# Fitting an antibody Fv to a PASTA domain-containing protein

The surface at issue runs from a helix through a short loop into a strand, mixing charged side chains with hydrophobic ones. It belongs to a PASTA domain-containing protein from Eubacteriales, and the binder is an antibody Fv.

Target sequence: MVNMPNVLGMRLEDALAECRAQGVEPEIVMTLPPKGREQGTIRVIRAKEGVLTVSRFEDELSPVVQ

Starting Fv: VH: QVQLVQSGAEVRKPGASVKVSCKASGDGFRLKAYSWVRQAPGQGLEWMGGILPILGKANYAQAFQGRVTITANESTSTAYMELSSLRSEDTAIYYCARSLTPGYSNAYWGAGTLVTVSS VL: DIQMTQSPSTLSASIGDRVTITCRASEGVLRFLAWYQQKPGKAPKLLIYKASTLQSGAPSRFSGSGSGTDFTLTISSLQPDDFATYYCQQSRTTPWTFGGGTKLEIK

Structure prediction before any mutation:
Amino acid sequence: MVNMPNVLGMRLEDALAECRAQGVEPEIVMTLPPKGREQGTIRVIRAKEGVLTVSRFEDELSPVVQ
Amino acid sequence: QVQLVQSGAEVRKPGASVKVSCKASGDGFRLKAYSWVRQAPGQGLEWMGGILPILGKANYAQAFQGRVTITANESTSTAYMELSSLRSEDTAIYYCARSLTPGYSNAYWGAGTLVTVSS
Amino acid sequence: DIQMTQSPSTLSASIGDRVTITCRASEGVLRFLAWYQQKPGKAPKLLIYKASTLQSGAPSRFSGSGSGTDFTLTISSLQPDDFATYYCQQSRTTPWTFGGGTKLEIK
Repeated sequence: MVNMPNVLGMRLEDALAECRAQGVEPEIVMTLPPKGREQGTIRVIRAKEGVLTVSRFEDELSPVVQ
Repeated sequence: QVQLVQSGAEVRKPGASVKVSCKASGDGFRLKAYSWVRQAPGQGLEWMGGILPILGKANYAQAFQGRVTITANESTSTAYMELSSLRSEDTAIYYCARSLTPGYSNAYWGAGTLVTVSS
Repeated sequence: DIQMTQSPSTLSASIGDRVTITCRASEGVLRFLAWYQQKPGKAPKLLIYKASTLQSGAPSRFSGSGSGTDFTLTISSLQPDDFATYYCQQSRTTPWTFGGGTKLEIK
């Protein structure tokens, strides 16, 4: 059983860094964007059973202000 | 089943550049990490750098920083390594390898490309 | 850079022997450690990854152990096909350095 770190919503490269820090070696699976999108940030949409499921999203442009 | 087919042997003079290709068969090219590893005659294995095509970023060993460029073309499922400012010490077999998971162990290896640097 | 020190550099052993090859990392690499076998004129072949996981198709006489800095590759009963050079590699931190290799010679 592979315990996945909490990486939901992270950019893929940040999620991989966290997995590496936790000693987890995930497989990556990508969902195809409906429109064949080639731009935007790749983010984790599911992290279970040793697998990161990712998809491509538009980047956030308005960060949260405290 | 993954096969890695590398370009053919090269002969170069010192100061020149060489670009070696590695064409991957099978699905998932952009989601797997590709490494370049060289082996000089009678010597051990030396990691040069690697790339995860979907991220488009390459990492390089410091010994090669500034001389090596690693790229990937997703439409042709081909990884490339270009080494510039060649020296006779760069004579080696250059392997491409594909990991089981990003940045981890290399389960699949090309047959290697001999690069000879001689005056 | 993380330095990987293999020992011994050369090992002579007889068919049927239990063989142990060691690999020491200059800093902790968790379990991000692989073992490869290479025969002359051939590409390296993955035997063990994640320190102790046997690669599909590798003979069950091979096993790996260790974590952090100290790792071992064990061949439980040496066979003629095991005559080769063995390398460890860490993949915790780039550059993903190899050990210097251990040449296993069959006596």

All structures and binding changes here come from a computational model that assesses predicted interfaces, not from measurement. Antibody residues carry HC or LC for heavy or light chain, and unprefixed residues are the target's. Numbering is sequential along each chain. Each round mutates the baseline, the best design so far.

## Round 1: HC P102K + LC F32M + LC R92W

HC Pro102, LC Phe32 and LC Arg92 lie in CDR-H3, L1 and L3. Their contacts are unknown, since the model cannot place the starting Fv reliably. Predicted binding is weaker. The variant's placement is also uncertain, and the starting Fv remains the baseline.

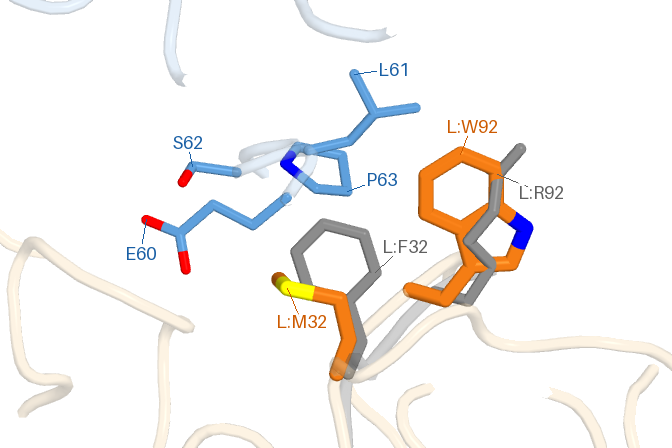
LC F32M + LC R92W near Glu60 to Pro63, with the old binder laid onto the new pose (old side chains gray, new orange, target blue). Here and below, any dashes link polar atoms that lie close in one sampled model; only those that persist from model to model count as bonds in the text.

## Round 2: HC T101P + HC G103S

Both mutations restrict the CDR-H3 backbone, at positions with no established partners. The variant is predicted to bind worse and is dropped. No dependable structure emerges to explain why.

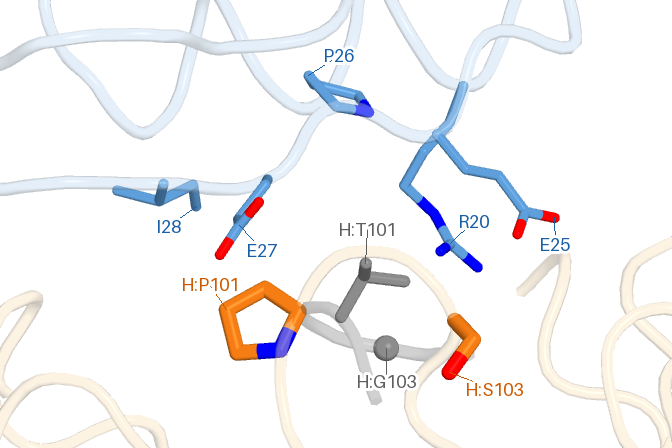
HC T101P + HC G103S with Arg20 and Glu25 to Ile28.

## Round 3: HC K32R + HC G103S

The serine is now paired with a conservative exchange at HC Lys32 in CDR-H1, whose contacts are equally unknown. Predicted binding is essentially unchanged. The complex remains ill defined, and the baseline stands.

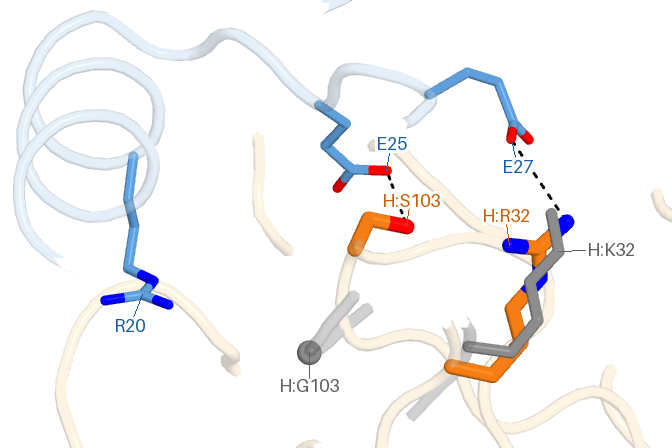
HC K32R + HC G103S with Arg20, Glu25 and Glu27.

## Round 4: HC A33I + LC L30M + LC R92K

HC Ala33 in CDR-H1 gains bulk, while LC Leu30 in CDR-L1 and LC Arg92 change within their chemical classes. None has known contacts. By the model, this Fv is more likely to bind, and it becomes the baseline.

A credible pose now appears. LC Met30 brushes Arg20 through Gly23 at the helix end, LC Lys92 grazes Arg20, and HC Ile33 makes no lasting contact. Such light touches do not reveal which mutation matters.

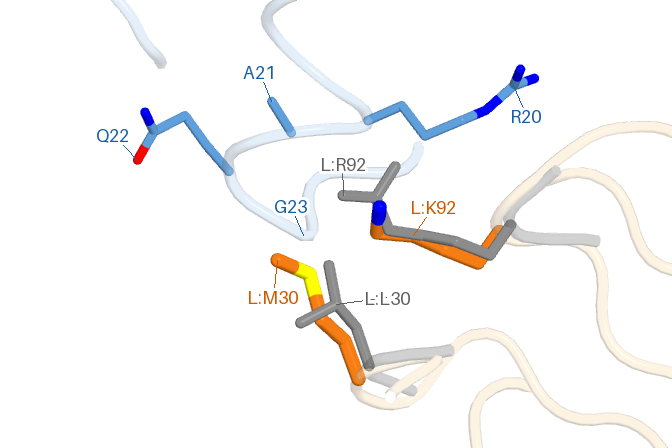
LC L30M + LC R92K with Arg20 to Gly23.

## Round 5: HC L55F + HC P102H + LC K50R

HC Leu55 in CDR-H2 rests on Leu12 and Glu13, HC Pro102 on Pro26 and Glu27, and LC Lys50 in CDR-L2 on Glu25. Replacing them is expected to reduce affinity sharply, so the baseline holds. The defined pose disappears, perhaps because larger side chains crowd sites already filled.

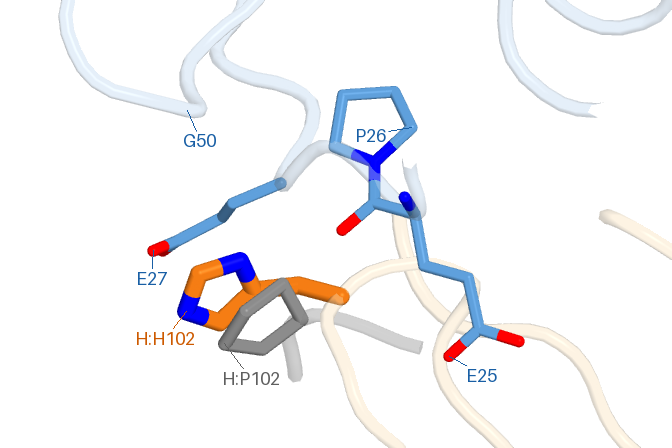
HC P102H with Glu25, Pro26 and Glu27.

## Round 6: HC T101P + LC K92R

HC Thr101 lies against Glu27, and LC Lys92, here reverted to arginine, just reaches Arg20. Predicted binding is far weaker, and neither mutation is kept. The Fv again lacks a reliable position. Either loop stiffening in this context or the reversion could be responsible.

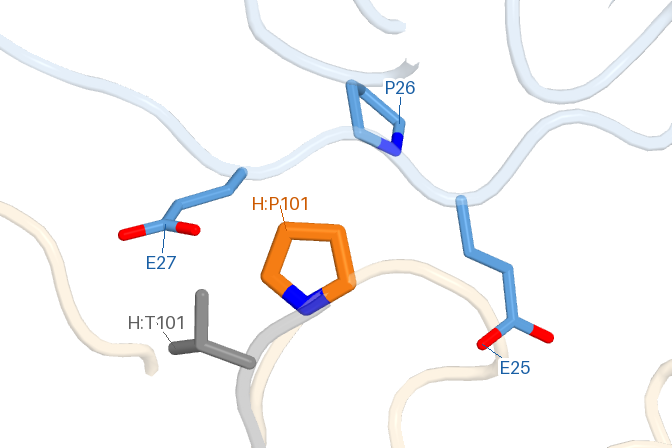
HC T101P near Glu25 to Glu27, with the variant laid onto the earlier pose.

## Round 7: HC P102N + LC P95V

Two prolines are replaced: HC Pro102, which sits against Pro26 and Glu27, and LC Pro95 in CDR-L3, which has no regular target partner. The result is predicted to bind far better and is the new baseline.

HC Asn102 only skims Glu25 to Glu27, and LC Val95 remains unengaged. The gain appears nearby, where the backbones of LC Lys92 and LC Thr93 now hydrogen-bond to Arg20. Removing proline constraints may let the loops settle around this arginine, whose guanidinium group is a good donor to carbonyls.

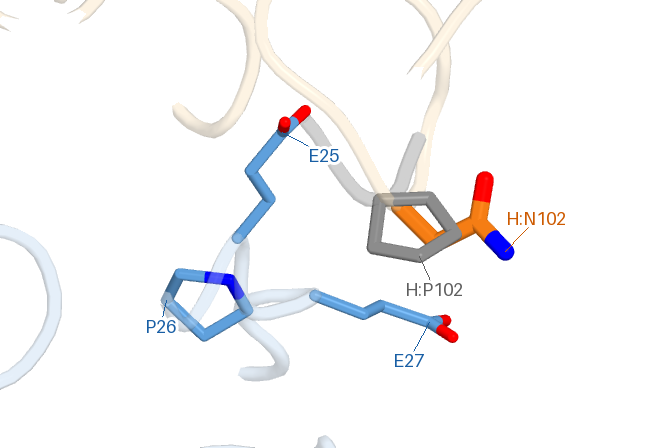
HC P102N with Glu25, Pro26 and Glu27.

## Round 8: HC L31F + HC L55K + HC T101Q

HC Leu31 in CDR-H1 covers Ile28, Val29 and Met30 on the strand. HC Leu55 meets Leu12 and Glu13, and HC Thr101 meets Glu27. The model finds the variant much less likely to bind, and it is discarded. No trustworthy pose remains, but added bulk or charge at the leucine sites plausibly spoils hydrophobic packing.

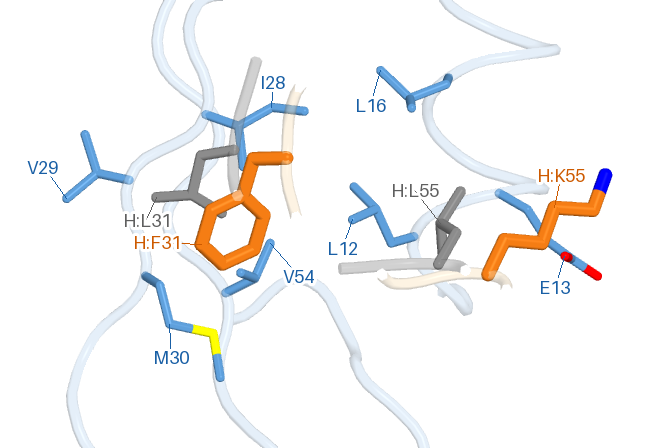
HC L31F + HC L55K with Leu12, Glu13 and Ile28 to Met30.

## Round 9: HC T101L + HC Y104H + LC K92Q

HC Tyr104 in CDR-H3 lies across Arg20, Glu25 and Pro26, with a backbone hydrogen bond to Glu25. HC Thr101 contacts Glu27, and the LC Lys92 backbone bonds to Arg20. Predicted binding is much weaker, leaving the baseline in place.

The Fv shifts: HC Leu101 meets Gly9, HC His104 bonds to the Leu8 backbone, and LC Gln92 to those of Met4 and Asn6. HC Leu31 leaves Ile28 and Val29, and LC Phe32 leaves Glu25. The new bonds apparently cannot repay the lost packing.

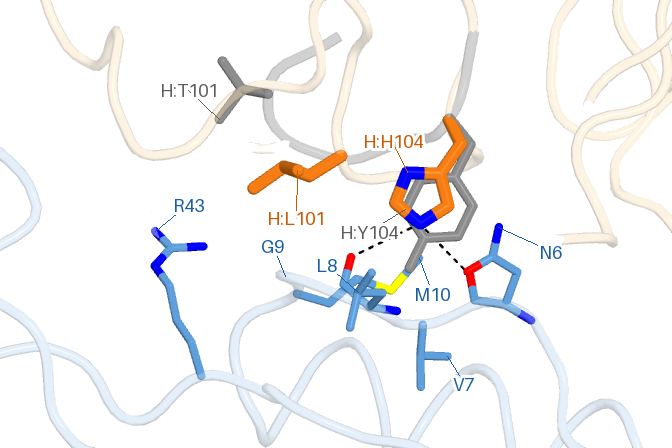
HC T101L + HC Y104H near Asn6 to Met10, with the old binder laid onto the new pose.

## Round 10: HC R30T + HC Y104R + LC M30L

HC Arg30 in CDR-H1 grazes the target's Met30 and Pro34, HC Tyr104 spans Arg20, Glu25 and Pro26, and LC Met30 rests on Gly23. These mutations are expected to reduce affinity and are not retained.

HC Arg104 keeps the backbone bond to Glu25 but puts positive charge beside Arg20, which loses its bonds to LC Ser91 and LC Thr93. Repulsion is a likely contributor, although LC Leu30 also packs more loosely and HC Thr30 loses touch.

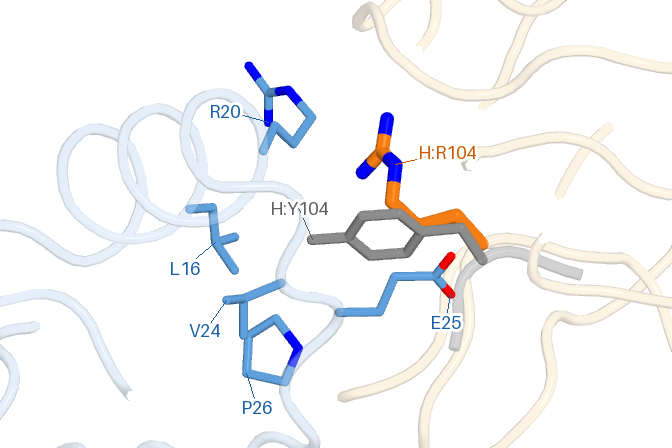
HC Y104R with Leu16, Arg20 and Glu25.

## Round 11: HC L31V + HC L55F + LC R31K

HC Leu31 and HC Leu55 cover the strand and helix respectively, while LC Arg31 in CDR-L1 skims Glu25. This Fv is predicted to bind worse and is set aside.

HC Val31 reaches only Ile28. HC Phe55 keeps Glu13 but loses Leu12, and the salt bridge from HC Lys57 to Glu13 breaks. LC Lys31 behaves like its predecessor, so poorer fit at the leucine sites seems the likelier cause.

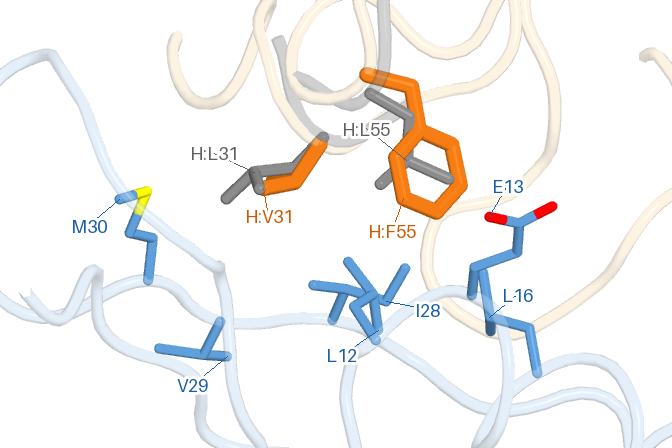
HC L31V + HC L55F with Leu12, Glu13 and Ile28 to Met30.

## Round 12: HC R30L + HC T101N + LC F32Y

LC Phe32 lies over Arg20 and Gly23 to Glu25, HC Thr101 contacts Glu27, and HC Arg30 brushes Met30 and Pro34. Binding is less likely, by the model, and the baseline stays.

LC Tyr32 hydrogen-bonds to the backbones of Arg20, Gly23 and Val24, HC Asn101 retains Glu27, and HC Leu30 finds no partner. HC Tyr104 loses Pro26. Burying a hydroxyl may cost more than its bonds return, but the contacts give no clear explanation.

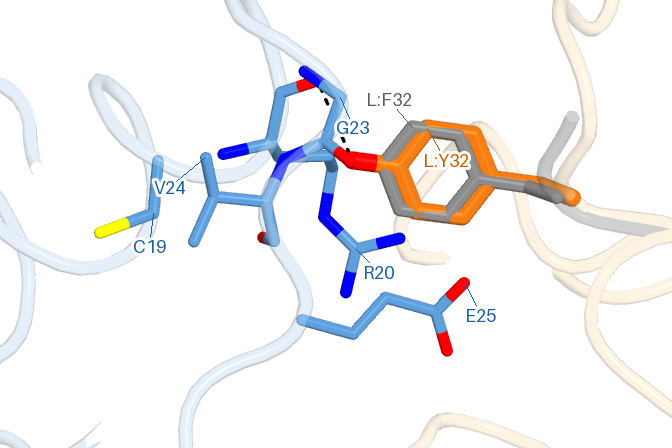
LC F32Y with Arg20 and Gly23 to Glu25.

## Round 13: HC R30S + HC T101P + HC G103S

HC Arg30 lightly touches Met30 and Pro34, HC Thr101 rests on Glu27, and HC Gly103 skims Glu25 and Pro26. Together the mutations are expected to enhance affinity, and all enter the baseline.

HC Ser103 hydrogen-bonds to Glu25 and HC Pro101 keeps Glu27, while HC Ser30 disengages and HC Tyr104 gives up Pro26. A stiffer loop offering a hydroxyl to the glutamate could explain the gain. The same CDR-H3 pair fares worse in round 2, so its value seems to depend on the surrounding sequence.

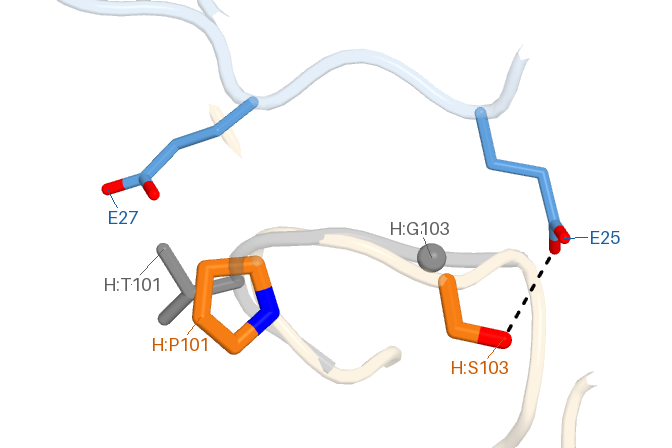
HC T101P + HC G103S with Glu25 and Glu27.

## Round 14: HC K32R + LC W96S

HC Lys32 has no persistent target contact, and LC Trp96 in CDR-L3 only grazes Arg20. Predicted binding hardly moves, so the baseline is kept. HC Arg32 forms a salt bridge with Glu27, and LC Ser96 is out of contact. Desolvation or the missing tryptophan may offset the new ion pair.

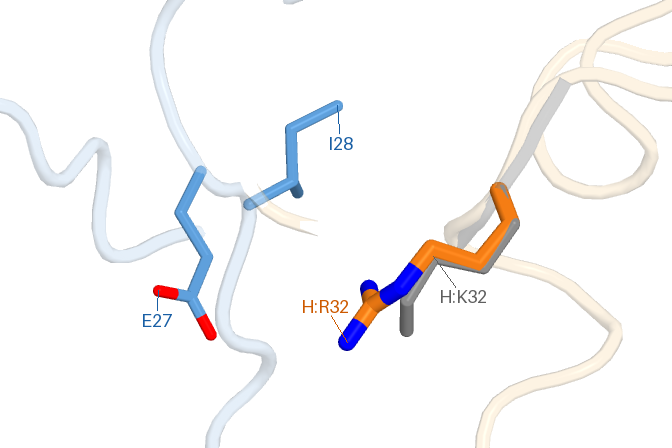
HC K32R with Glu27 and Ile28.

## Round 15: HC L52Y + HC P101L + LC K92S

HC Leu52 in CDR-H2 brushes Leu16 and Ile28, HC Pro101 lies against Glu27, and the LC Lys92 backbone bonds to Arg20. The variant is predicted to bind far worse and is rejected.

HC Tyr52 settles on Leu16, and other contacts appear, including a salt bridge from LC Lys50 to Glu25. However, HC Leu101 and LC Ser92 scarcely reach their partners, and Glu25 loses its hydrogen bonds to HC Ser103 and HC Tyr104. These losses probably outweigh the gains.

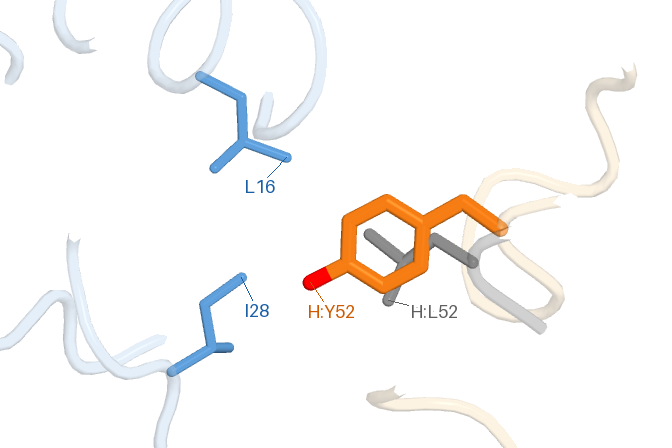
HC L52Y with Leu16 and Ile28.

## Round 16: HC A58T + HC S105A + LC T93S

HC Ala58 in CDR-H2 and HC Ser105 in CDR-H3 do not engage the target, while the LC Thr93 backbone bonds to Arg20. Expected affinity is about the same, and the baseline is unchanged. LC Ser93 preserves the bond, as suits a main-chain interaction. The new HC residues remain unengaged, though HC Lys57 adds packing against Glu13.

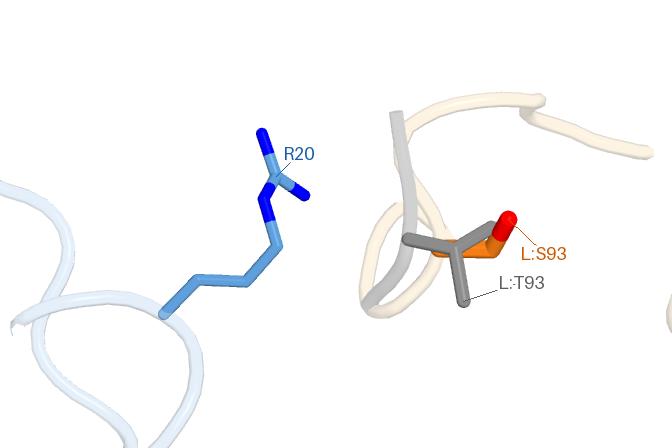
LC T93S with Arg20.

## What this target wants from a binder

The best design is that of round 13, predicted to bind far better than the start. It carries HC R30S + HC A33I + HC T101P + HC P102N + HC G103S and LC L30M + LC R92K + LC P95V.

Final Fv: VH: QVQLVQSGAEVRKPGASVKVSCKASGDGFSLKIYSWVRQAPGQGLEWMGGILPILGKANYAQAFQGRVTITANESTSTAYMELSSLRSEDTAIYYCARSLPNSYSNAYWGAGTLVTVSS VL: DIQMTQSPSTLSASIGDRVTITCRASEGVMRFLAWYQQKPGKAPKLLIYKASTLQSGAPSRFSGSGSGTDFTLTISSLQPDDFATYYCQQSKTTVWTFGGGTKLEIK

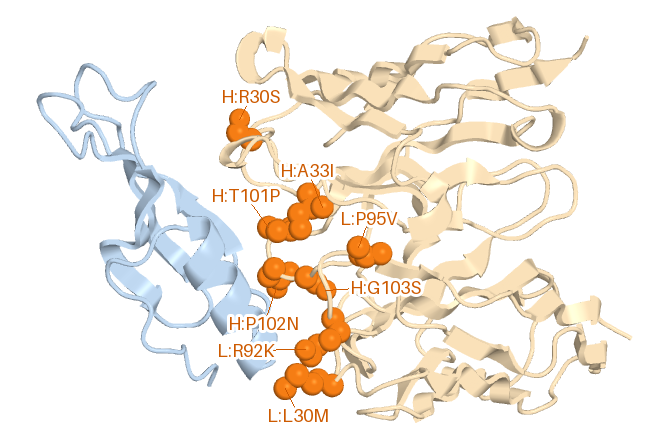
The final complex, with the target pale blue, the Fv pale orange and side chains that differ from the start as orange spheres.

Because every round combines mutations, preferences at single positions are inferences. The predictions favor a close hold on Arg20 and Glu25. Arg20 bonds to the backbones of LC Ser91, LC Lys92 and LC Thr93, with LC Thr94 alongside. The uncharged aromatic rings of HC Tyr104 and LC Phe32 cover both target residues. Glu25 also takes hydrogen bonds from the small, polar HC Ser103 and the HC Tyr104 backbone, and lies against LC Lys50. On the flanks, compact HC Pro101 meets Glu27 and flexible LC Met30 meets Gly23.

On the hydrophobic patches, the model favors medium-sized aliphatic side chains: HC Leu31 on Ile28 to Met30, HC Ile54 on Met30 and Ile42, and HC Leu55 on Leu12. Beside them, positive HC Lys57 pairs with Glu13.

The predictions argue against resizing those leucines, placing a positive charge at HC 104, keeping the proline pair at HC 102 and LC 95, or gaining contacts at the expense of the hydrogen bonds to Arg20 and Glu25.